Engineer: The target is a glyoxalase from a Bacteroidota bacterium, and the binder is a nanobody.

Target sequence: MNMKVNGILESALYFDDIEEAASFYKNLFDFETLIQNERLIALNIADKQVLLLFKKESSLSPITLPGGGIIPPHDGSGPVHIAFSISSDSYDDWLTRLANHHIETESTVEFNEGRSIYFRDPGNHLVELATPGIWKGLD

Starting nanobody, numbered sequentially: QVQLQESGGGLVQAGGSLRLSCAVSGIVIRIFNNYWYRQAPGKQRELVAIIRSDGSINYADSAKGRFTISRDNTKNTVYLQMDNLKPEDTAVYYCNALFKEFDYWGQGTQVTVSS

Predicted starting complex, target first:
Amino acid sequence: MNMKVNGILESALYFDDIEEAASFYKNLFDFETLIQNERLIALNIADKQVLLLFKKESSLSPITLPGGGIIPPHDGSGPVHIAFSISSDSYDDWLTRLANHHIETESTVEFNEGRSIYFRDPGNHLVELATPGIWKGLD
Amino acid sequence: QVQLQESGGGLVQAGGSLRLSCAVSGIVIRIFNNYWYRQAPGKQRELVAIIRSDGSINYADSAKGRFTISRDNTKNTVYLQMDNLKPEDTAVYYCNALFKEFDYWGQGTQVTVSS
Repeated sequence: MNMKVNGILESALYFDDIEEAASFYKNLFDFETLIQNERLIALNIADKQVLLLFKKESSLSPITLPGGGIIPPHDGSGPVHIAFSISSDSYDDWLTRLANHHIETESTVEFNEGRSIYFRDPGNHLVELATPGIWKGLD
Repeated sequence: QVQLQESGGGLVQAGGSLRLSCAVSGIVIRIFNNYWYRQAPGKQRELVAIIRSDGSINYADSAKGRFTISRDNTKNTVYLQMDNLKPEDTAVYYCNALFKEFDYWGQGTQVTVSS
């Protein structure tokens, strides 16, 4: 038997306005919405991961599921950081896309054989687009 | 916003067929368990058919052999094929999608089976 994780399945970001946050990510990245209500919106990331956009202070009580299971409380604030991987040959296209969406590039960085673009989402969280080559042997 | 929109109901003679559709927007139905329910006047709402996220299917006894539930994930739509309809199938039919605490209902579509 192999007792290993297979990767990060979910990442969570917290916002005052999750509709605004979802619009930002969906318009920029074309992510599809998996589920949504007033507490959270979940986005499909490349059919591999889930990005959860939680409304701040909306998960402070346990949630009982129809089958009786319980989701314990949680919350978060910012600004925090998340990165999405992009291909090296799409780097310039992403710079152009950000400009076309009126998203200011706060910084660009080159490290090792990789490059990163940094900008902010509506919750002021730091968003990075990163090419391979930054995390040697992993990207 | 999430919408479940039923269609395909109407008036049909006994022995006839109807195909109900539930078009879904705002969520992705492939991760949900999807249900068809019906409610006749003066009666409690009753389960008709289930298609689960893993594709498994169950039918109420009243529907077995006559009704077929199916799902098209690319069109984000759930179907209920109803064959050999009987007057007792007359009801408003509702689609339902459930994932954890996310519980969505359509507005219903009327099915009327005349003898």

Every structure and every effect on binding discussed here is a plausible estimate from computer modelling, not a laboratory measurement. The first variant is Phe32Leu + Asn34Leu, both in the binder's first binding loop. What does this pair do?

Analyst: It is predicted to strengthen binding, so it becomes the working design. Before the change, the binder's Phe32 lies against the target's Ile35, while Asn34 has no steady contact. Afterwards neither leucine holds one. Elsewhere, the binder's Lys100 gains a salt bridge with the target's Glu10, but Val2 loses its contact with Gln36 and Val28 its contact with Glu32. These mixed changes don't explain the gain, and the two mutations can't be separated.

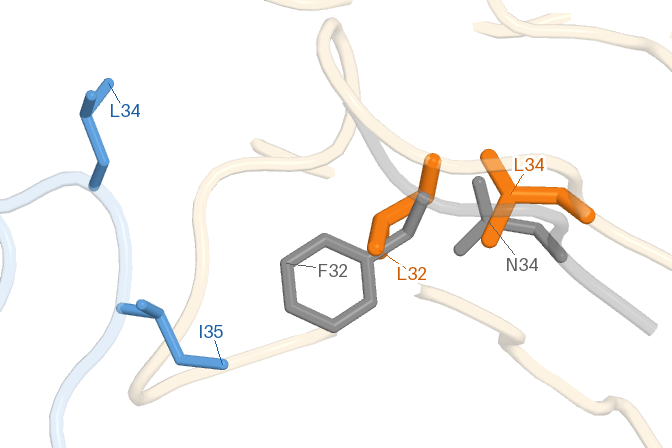
Phe32Leu and Asn34Leu in close-up, with the old side chains in gray, the new ones in orange and the target's Leu34 and Ile35 in blue. Each close-up shows one of several predicted models, with close polar atoms joined by dashes; the text follows the consensus of the predictions, so the two can differ.

Engineer: Next is Arg52Lys, in the second binding loop. What happens there?

Analyst: Computed binding stays about the same, and the working design is unchanged. Neither the arginine nor the lysine has a steady contact with the target. The swap also keeps the positive charge, so a flat result is unsurprising.

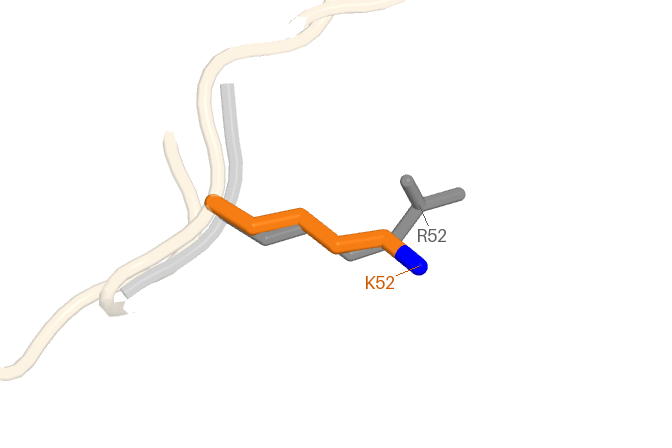
Arg52Lys in close-up, with no target residue near enough to be drawn.

Engineer: Ile27Tyr puts a larger aromatic side chain in the first loop. How does it fare?

Analyst: It is predicted to bind worse, and it is set aside. Ile27 rests on the target's Ile35, and Tyr27 still does. Around it, however, the binder's Gly26 loses a backbone-to-backbone hydrogen bond with Gln36, and Glu101 loses its contact with Ile63. Arg30 gains a salt bridge with Asp47, and Phe99 reaches Ile35, yet the predicted net effect is negative. A likely reason is that the bulkier tyrosine fits less comfortably here than isoleucine.

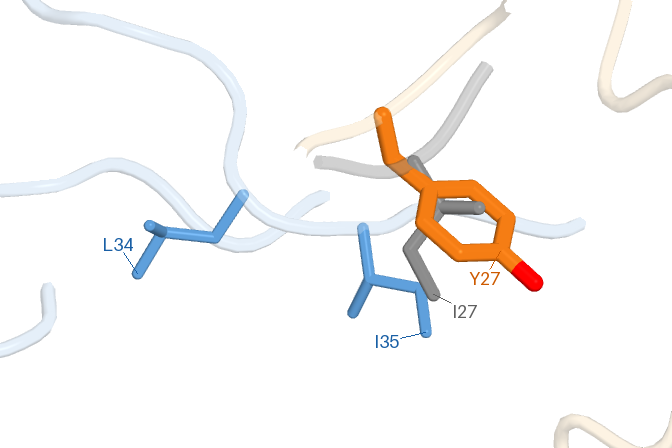
Ile27Tyr in close-up, beside the target's Leu34 and Ile35.

Engineer: Lys100Leu, in the third binding loop, trades a charged side chain for a nonpolar one. What is the effect?

Analyst: The predicted effect is positive, and this variant is the new working design. Lys100 forms a salt bridge with the target's Glu10, which leucine cannot keep. Leu100 instead makes light contact with Arg39, Leu65, Pro66 and Ile71. Phe99 gains contact with Ile35, while Phe102 loses Ile35 and Leu40. The gain probably reflects a nonpolar side chain suiting the nonpolar Leu65 and Ile71.

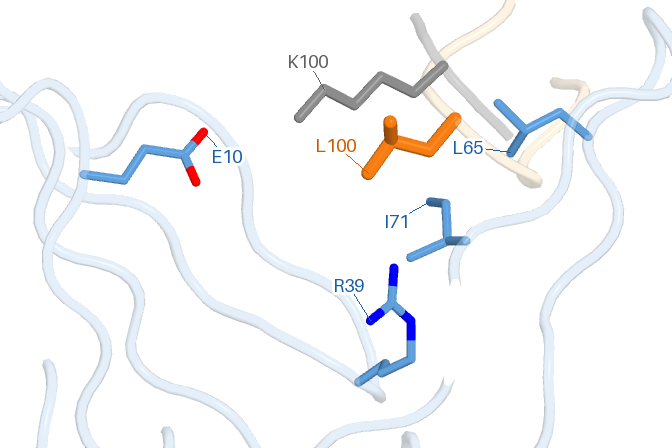
Lys100Leu in close-up, with the target's Glu10, Arg39, Leu65 and Ile71.

Engineer: Phe99Met + Phe102Ala removes two aromatic rings from the third loop. What does the model say?

Analyst: This variant is computed to be highly unfavorable, so the working design stands. Beforehand, Phe99 sits against the target's Ile35 and Phe102 against Asn37. With both changed, the model no longer places the binder reliably, so there are no new contacts to interpret. Losing two large aromatic surfaces is a plausible cause, but the pair doesn't show how much each one matters.

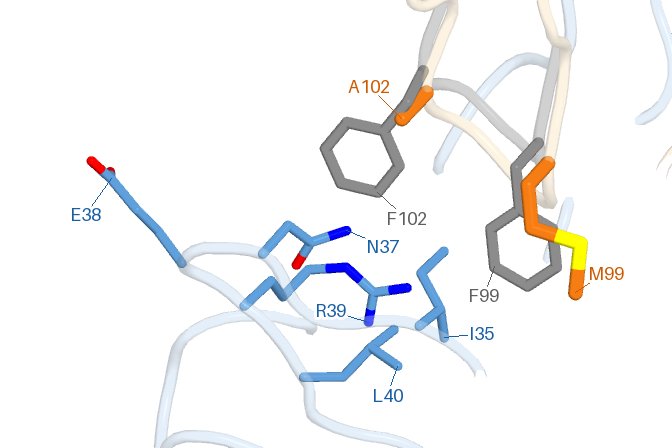
Phe99Met and Phe102Ala in close-up, with the target's Ile35, Asn37, Glu38, Arg39 and Leu40.

Engineer: Now three together: Leu32Asn in the first loop, plus Leu98Gln and Asp103Asn in the third. What is the result?

Analyst: Computed binding goes up, and the triple variant becomes the working design. Leu32 has no steady contact, whereas Asn32 lightly touches the target's Ile35. Leu98 rests on Pro66, a contact Gln98 gives up, and residue 103 touches nothing steadily in either form. Nearby, Val2 regains Gln36 and Ile31 gains Ile35. Gly26 now bonds through its backbone to Gln36, in place of the earlier backbone-to-backbone bond. The contacts don't reveal which mutation helps.

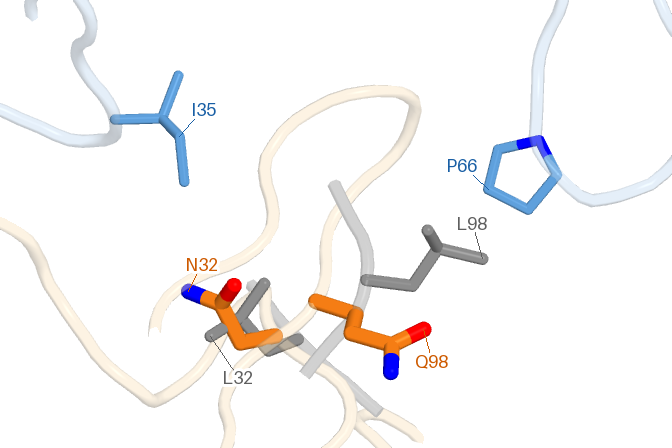
Leu32Asn and Leu98Gln in close-up, near the target's Ile35 and Pro66.

Engineer: Val28Phe + Phe99Leu + Leu100Met reshapes three contact residues at once. How does that rank?

Analyst: It is predicted to weaken binding severely, and it is not carried forward. In the working design, Val28 touches the target's Glu32 and Leu34 and shares a backbone-to-backbone hydrogen bond with Leu34. Phe99 covers Ile35, and Leu100 covers Leu65. The variant has no dependable modelled placement, so none of these contacts can be counted on. Changes in side-chain size at three contact points may be too disruptive, though blame can't be divided among them.

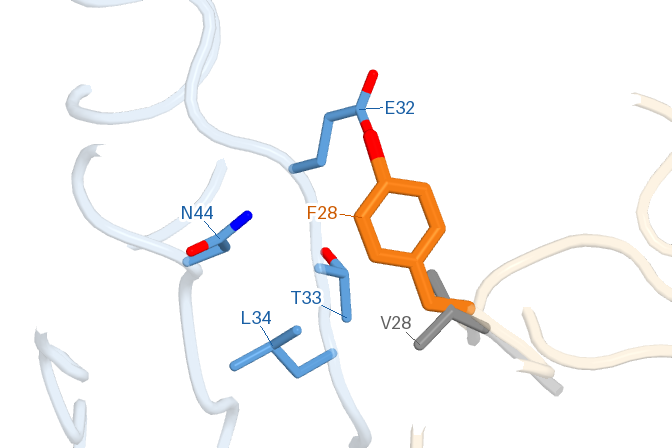
Val28Phe in close-up, with the target's Glu32, Thr33, Leu34 and Asn44.

Engineer: What about Ile27Val + Phe99Tyr, which are much milder swaps on paper?

Analyst: They are nonetheless predicted to bind far worse, and the working design stays. Val27 keeps Ile27's contacts with the target's Leu34 and Ile35, and Tyr99 keeps Phe99's contact with Ile35. What changes is nearby: Val28's backbone hydrogen bond shifts from Leu34 to Thr33, and Ile31 loses Ile35. Those shifts seem modest beside so large a predicted drop, so the contacts explain it only in part, and neither mutation can be singled out.

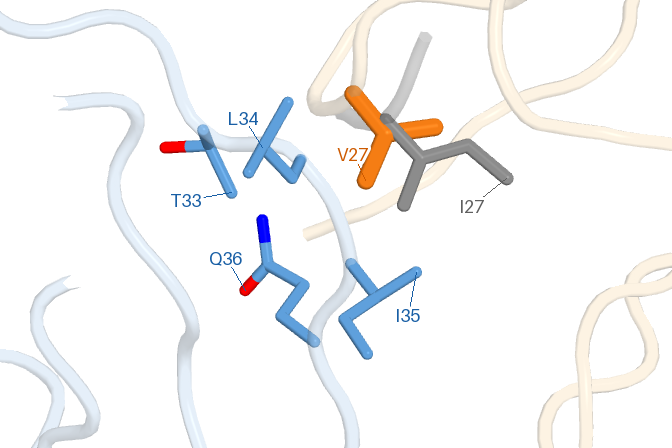
Ile27Val in close-up, with the target's Thr33, Leu34, Ile35 and Gln36.

Engineer: Tyr104Asp, at the far end of the third loop, swaps an aromatic residue for a small acid. Does it matter?

Analyst: Yes, the predicted effect is negative, and the mutation is dropped. Tyr104 touches the target's Ile35, and its side chain hydrogen-bonds to the backbone of Gln36. Asp104 has no steady contact. Leu100 gains Ile71 and Phe102 gains Glu38, but Val2 loses Gln36 and Ile31 loses Ile35. The short, charged aspartate probably cannot replace tyrosine's aromatic surface beside Ile35.

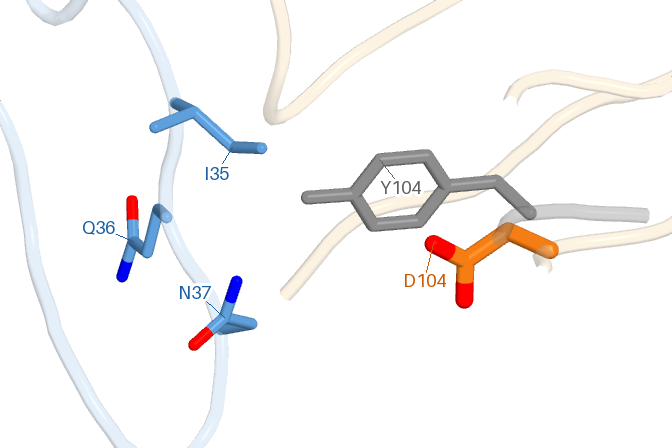
Tyr104Asp in close-up, with the target's Ile35, Gln36 and Asn37.

Engineer: Consider Arg30Gln + Phe102Tyr, one mutation in the first loop and one in the third. What is the outcome?

Analyst: Computed binding goes down by a large margin, leaving the working design in place. Arg30 makes a salt bridge with the target's Glu32, and Phe102 lies across Ile35, Gln36, Asn37 and Leu40. The variant's own position is too uncertain to read contacts from. Neutral glutamine cannot form that salt bridge, which may contribute, but the share due to Phe102Tyr is unknown.

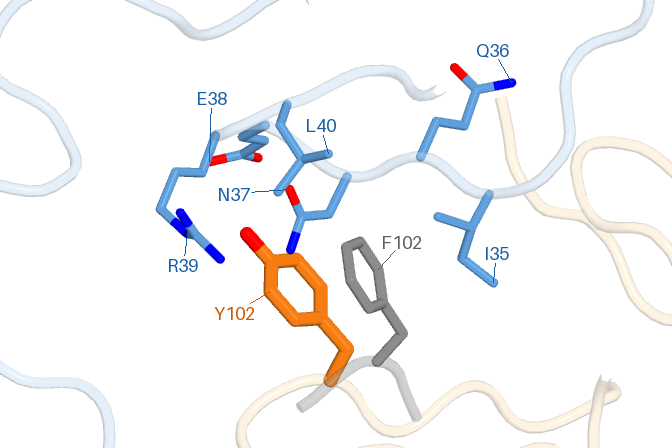
Phe102Tyr laid onto the earlier design's pose, with the target's Ile35, Gln36, Asn37, Glu38, Arg39 and Leu40.

Engineer: Gly26Leu + Ile27Phe + Val28Ile enlarges three neighbors in the first loop. What follows?

Analyst: A steep loss of predicted binding, so the variant is rejected. Gly26 hydrogen-bonds through its backbone to the target's Gln36, Ile27 touches Leu34 and Ile35, and Val28 touches Glu32 and Leu34 while also bonding backbone to backbone with Leu34. No trustworthy placement survives the changes. The added bulk may disturb this closely fitted stretch, but the result belongs to all three mutations together.

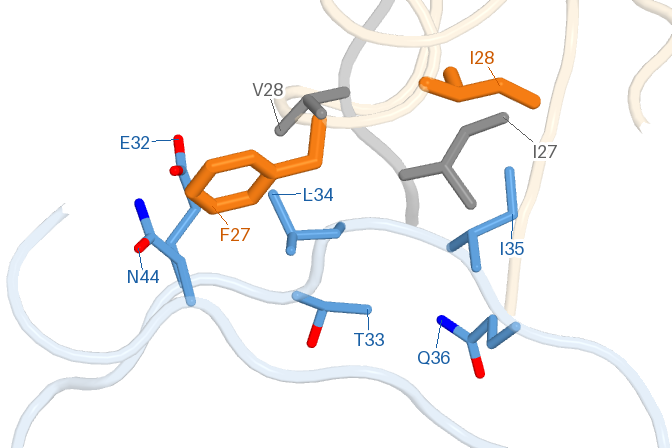
Ile27Phe and Val28Ile laid onto the earlier design's pose, with the target's Glu32, Thr33, Leu34, Ile35, Gln36 and Asn44.

Engineer: Asp54Ser + Asn103Asp pairs a second-loop mutation with one in the third loop. Any change?

Analyst: Essentially none: the variant is predicted to bind about as well as the working design, which is kept. Neither position has a steady target contact, before or after. That fits the flat result, and suggests that asparagine or aspartate at 103 makes little difference, unless the two mutations offset each other.

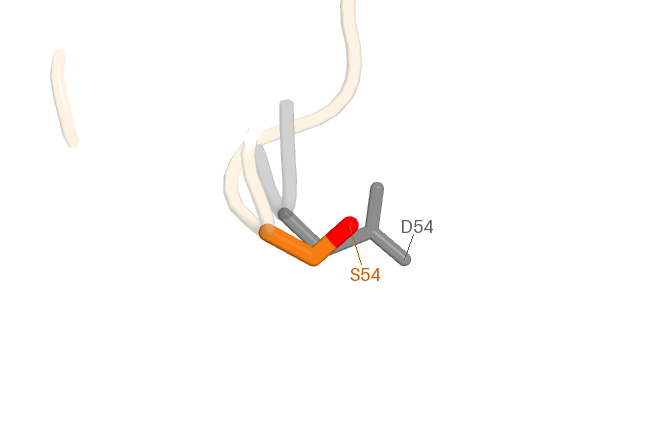
Asp54Ser in close-up, with no target residue near enough to be drawn.

Engineer: Asn32Phe + Arg52Lys brings phenylalanine back at position 32. How does the pair do?

Analyst: It is computed to be strongly unfavorable, and the working design remains. Asn32 only grazes the target's Ile35, while Phe32 makes fuller contact with it. At the same time, the neighboring Ile31 loses Ile35. Lys52, like Arg52, touches nothing steadily, and Arg52Lys alone is neutral in an earlier design. Suspicion therefore falls on Phe32, perhaps because its bulk displaces Ile31, though this pair alone doesn't prove it.

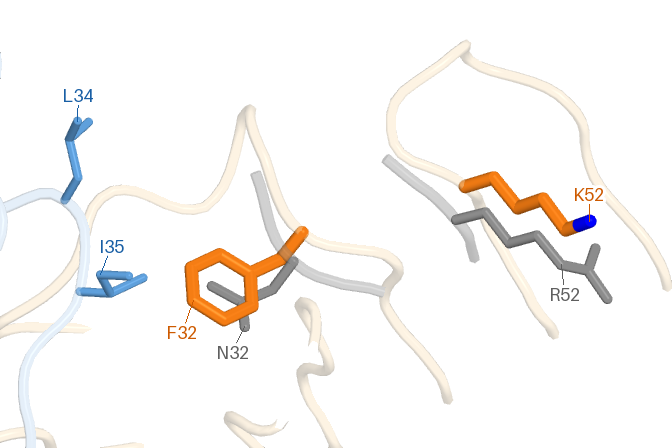
Asn32Phe and Arg52Lys in close-up, with the target's Leu34 and Ile35.

Engineer: Phe99Leu is tested by itself here. What does it show?

Analyst: The mutation is predicted to weaken binding, so phenylalanine stays. Leu99 still touches the target's Ile35, as Phe99 does, and no other contact shifts. The likeliest reason is that leucine offers less surface than the aromatic ring, even against the same neighbor.

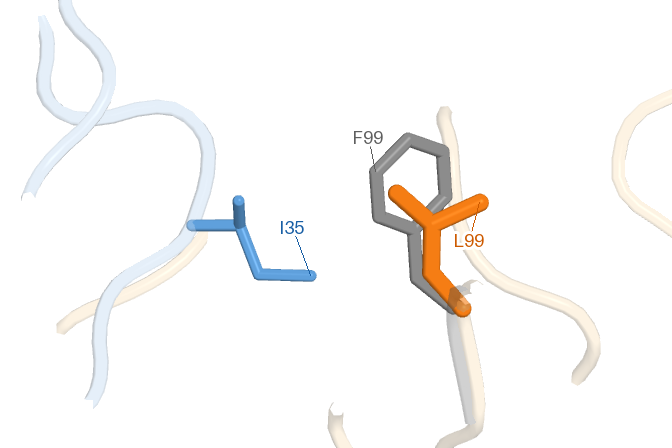
Phe99Leu in close-up, beside the target's Ile35.

Engineer: And Ile29Val + Phe99Leu + Asn103Asp?

Analyst: Binding is predicted to be much worse, and nothing is carried forward. Phe99 again gives up its ring beside the target's Ile35, while Ile29 and Asn103 have no steady contacts to lose. The model can't settle where this variant sits. Phe99Leu alone is unfavorable, but by less, so it may account for part of the drop. The contacts don't explain the rest.

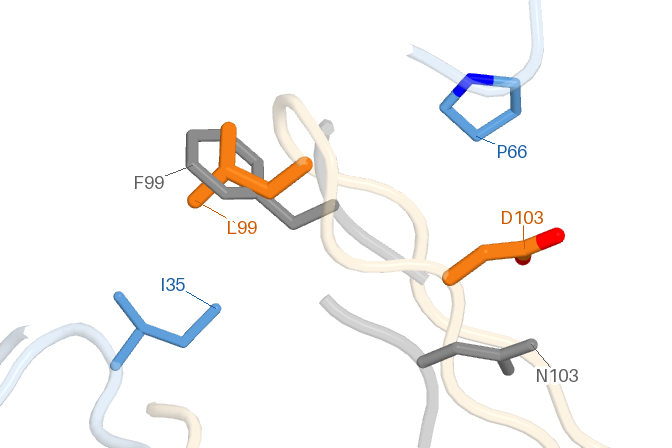
Phe99Leu and Asn103Asp in close-up, with the target's Ile35 and Pro66.

Engineer: Leu100Glu puts a negative charge within reach of the target's Arg39. Is that useful?

Analyst: Not according to the model: the variant is predicted to bind worse, and Leu100 is retained. Glu100 does form a salt bridge with Arg39, and it touches Leu65 and Ile71, where Leu100 touches Leu65. Phe99 also gains Leu40, and Phe102 gains Glu38. Against that, Val2 loses Gln36 and Val28 loses Glu32. A charged group beside the nonpolar Leu65 and Ile71 is probably a cost that the new salt bridge doesn't repay.

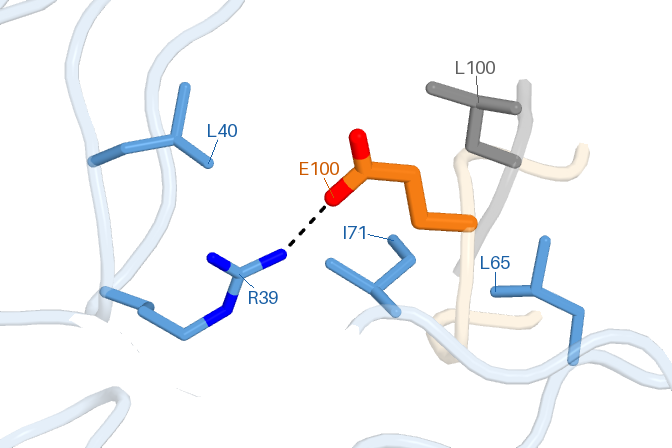
Leu100Glu in close-up, with the target's Arg39, Leu40, Leu65 and Ile71.

Engineer: What about the neighboring pair Leu100Val + Glu101Tyr?

Analyst: It is predicted to weaken binding greatly, so the working design holds. Leu100 covers the target's Leu65, while Glu101 forms a salt bridge with Arg39 and also touches Ile63. The variant's placement is too unsure to show what replaces them. Tyrosine lacks the negative charge needed to pair with Arg39, a plausible source of the loss, although Leu100Val may add to it.

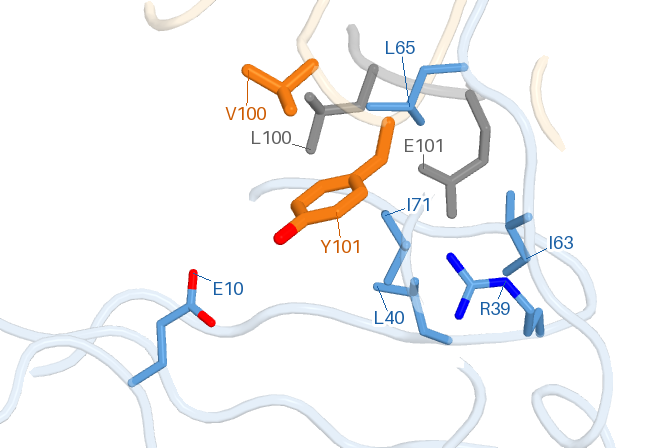
Leu100Val and Glu101Tyr in close-up, with the target's Glu10, Arg39, Leu40, Ile63, Leu65 and Ile71.

Engineer: Asn32Phe now stands alone. What is its effect?

Analyst: Computed binding drops sharply, and Asn32 is kept. Phe32 gains firmer contact with the target's Ile35, but Ile31 loses its own contact there. With no other mutation present, the harm is attributable to phenylalanine at 32, and crowding by the large ring is a reasonable inference.

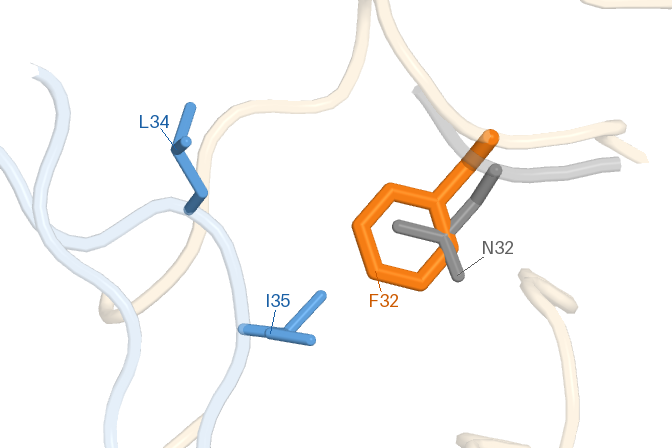
Asn32Phe in close-up, with the target's Leu34 and Ile35.

Engineer: Which design is best overall, and how does it compare with the start?

Analyst: The best is the variant that introduces Leu32Asn + Leu98Gln + Asp103Asn. Relative to the start, it carries Phe32Asn + Asn34Leu + Leu98Gln + Lys100Leu + Asp103Asn. It is predicted to bind far better than the starting nanobody, with moderate confidence in the modelled interface.

Best design: QVQLQESGGGLVQAGGSLRLSCAVSGIVIRINNLYWYRQAPGKQRELVAIIRSDGSINYADSAKGRFTISRDNTKNTVYLQMDNLKPEDTAVYYCNAQFLEFNYWGQGTQVTVSS

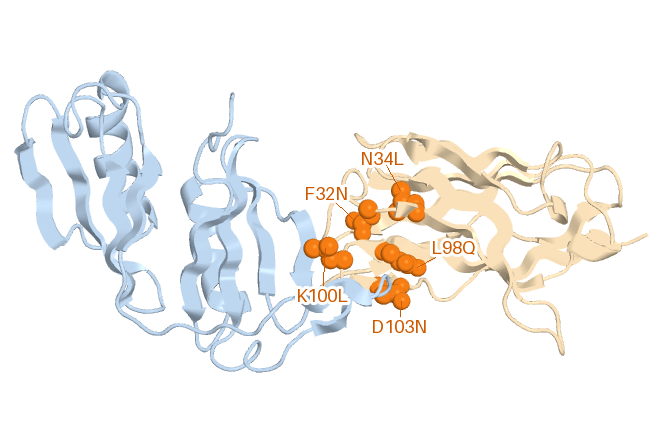
The whole final complex, with the target in pale blue, the binder in pale orange and the side chains that differ from the start as orange spheres.

Engineer: What does this target want from a binder?

Analyst: The predictions favor a nonpolar first loop lying along the target's Leu34 and Ile35. Ile27 is the best choice tried: tyrosine is worse alone, while valine and phenylalanine appear only in losing combinations. Gly26 and Val28 supply backbone hydrogen bonds, and enlarging them fares badly, though always alongside other mutations. Arg30 suits the acidic Glu32, but its replacement is tested only with Phe102Tyr. Position 32 should avoid phenylalanine, even though that ring touches Ile35.

In the third loop, Phe99 is favored over leucine beside Ile35, and Tyr104 over aspartate. Phe102 spans Ile35, Gln36, Asn37 and Leu40, and both variants that change it lose heavily, again in combinations. Position 100 favors leucine over lysine or glutamate near Leu65, so a salt bridge there is no substitute for a nonpolar side chain. Next to it, an acid at 101 matches Arg39, although its loss is tested only together with Leu100Val.

Positions 52, 54 and 103 lie outside the steady contacts, and the changes tried there look neutral or nearly so. The broader lesson is that an added contact doesn't guarantee better predicted binding: Phe32 and Glu100 both gain one and still lose overall.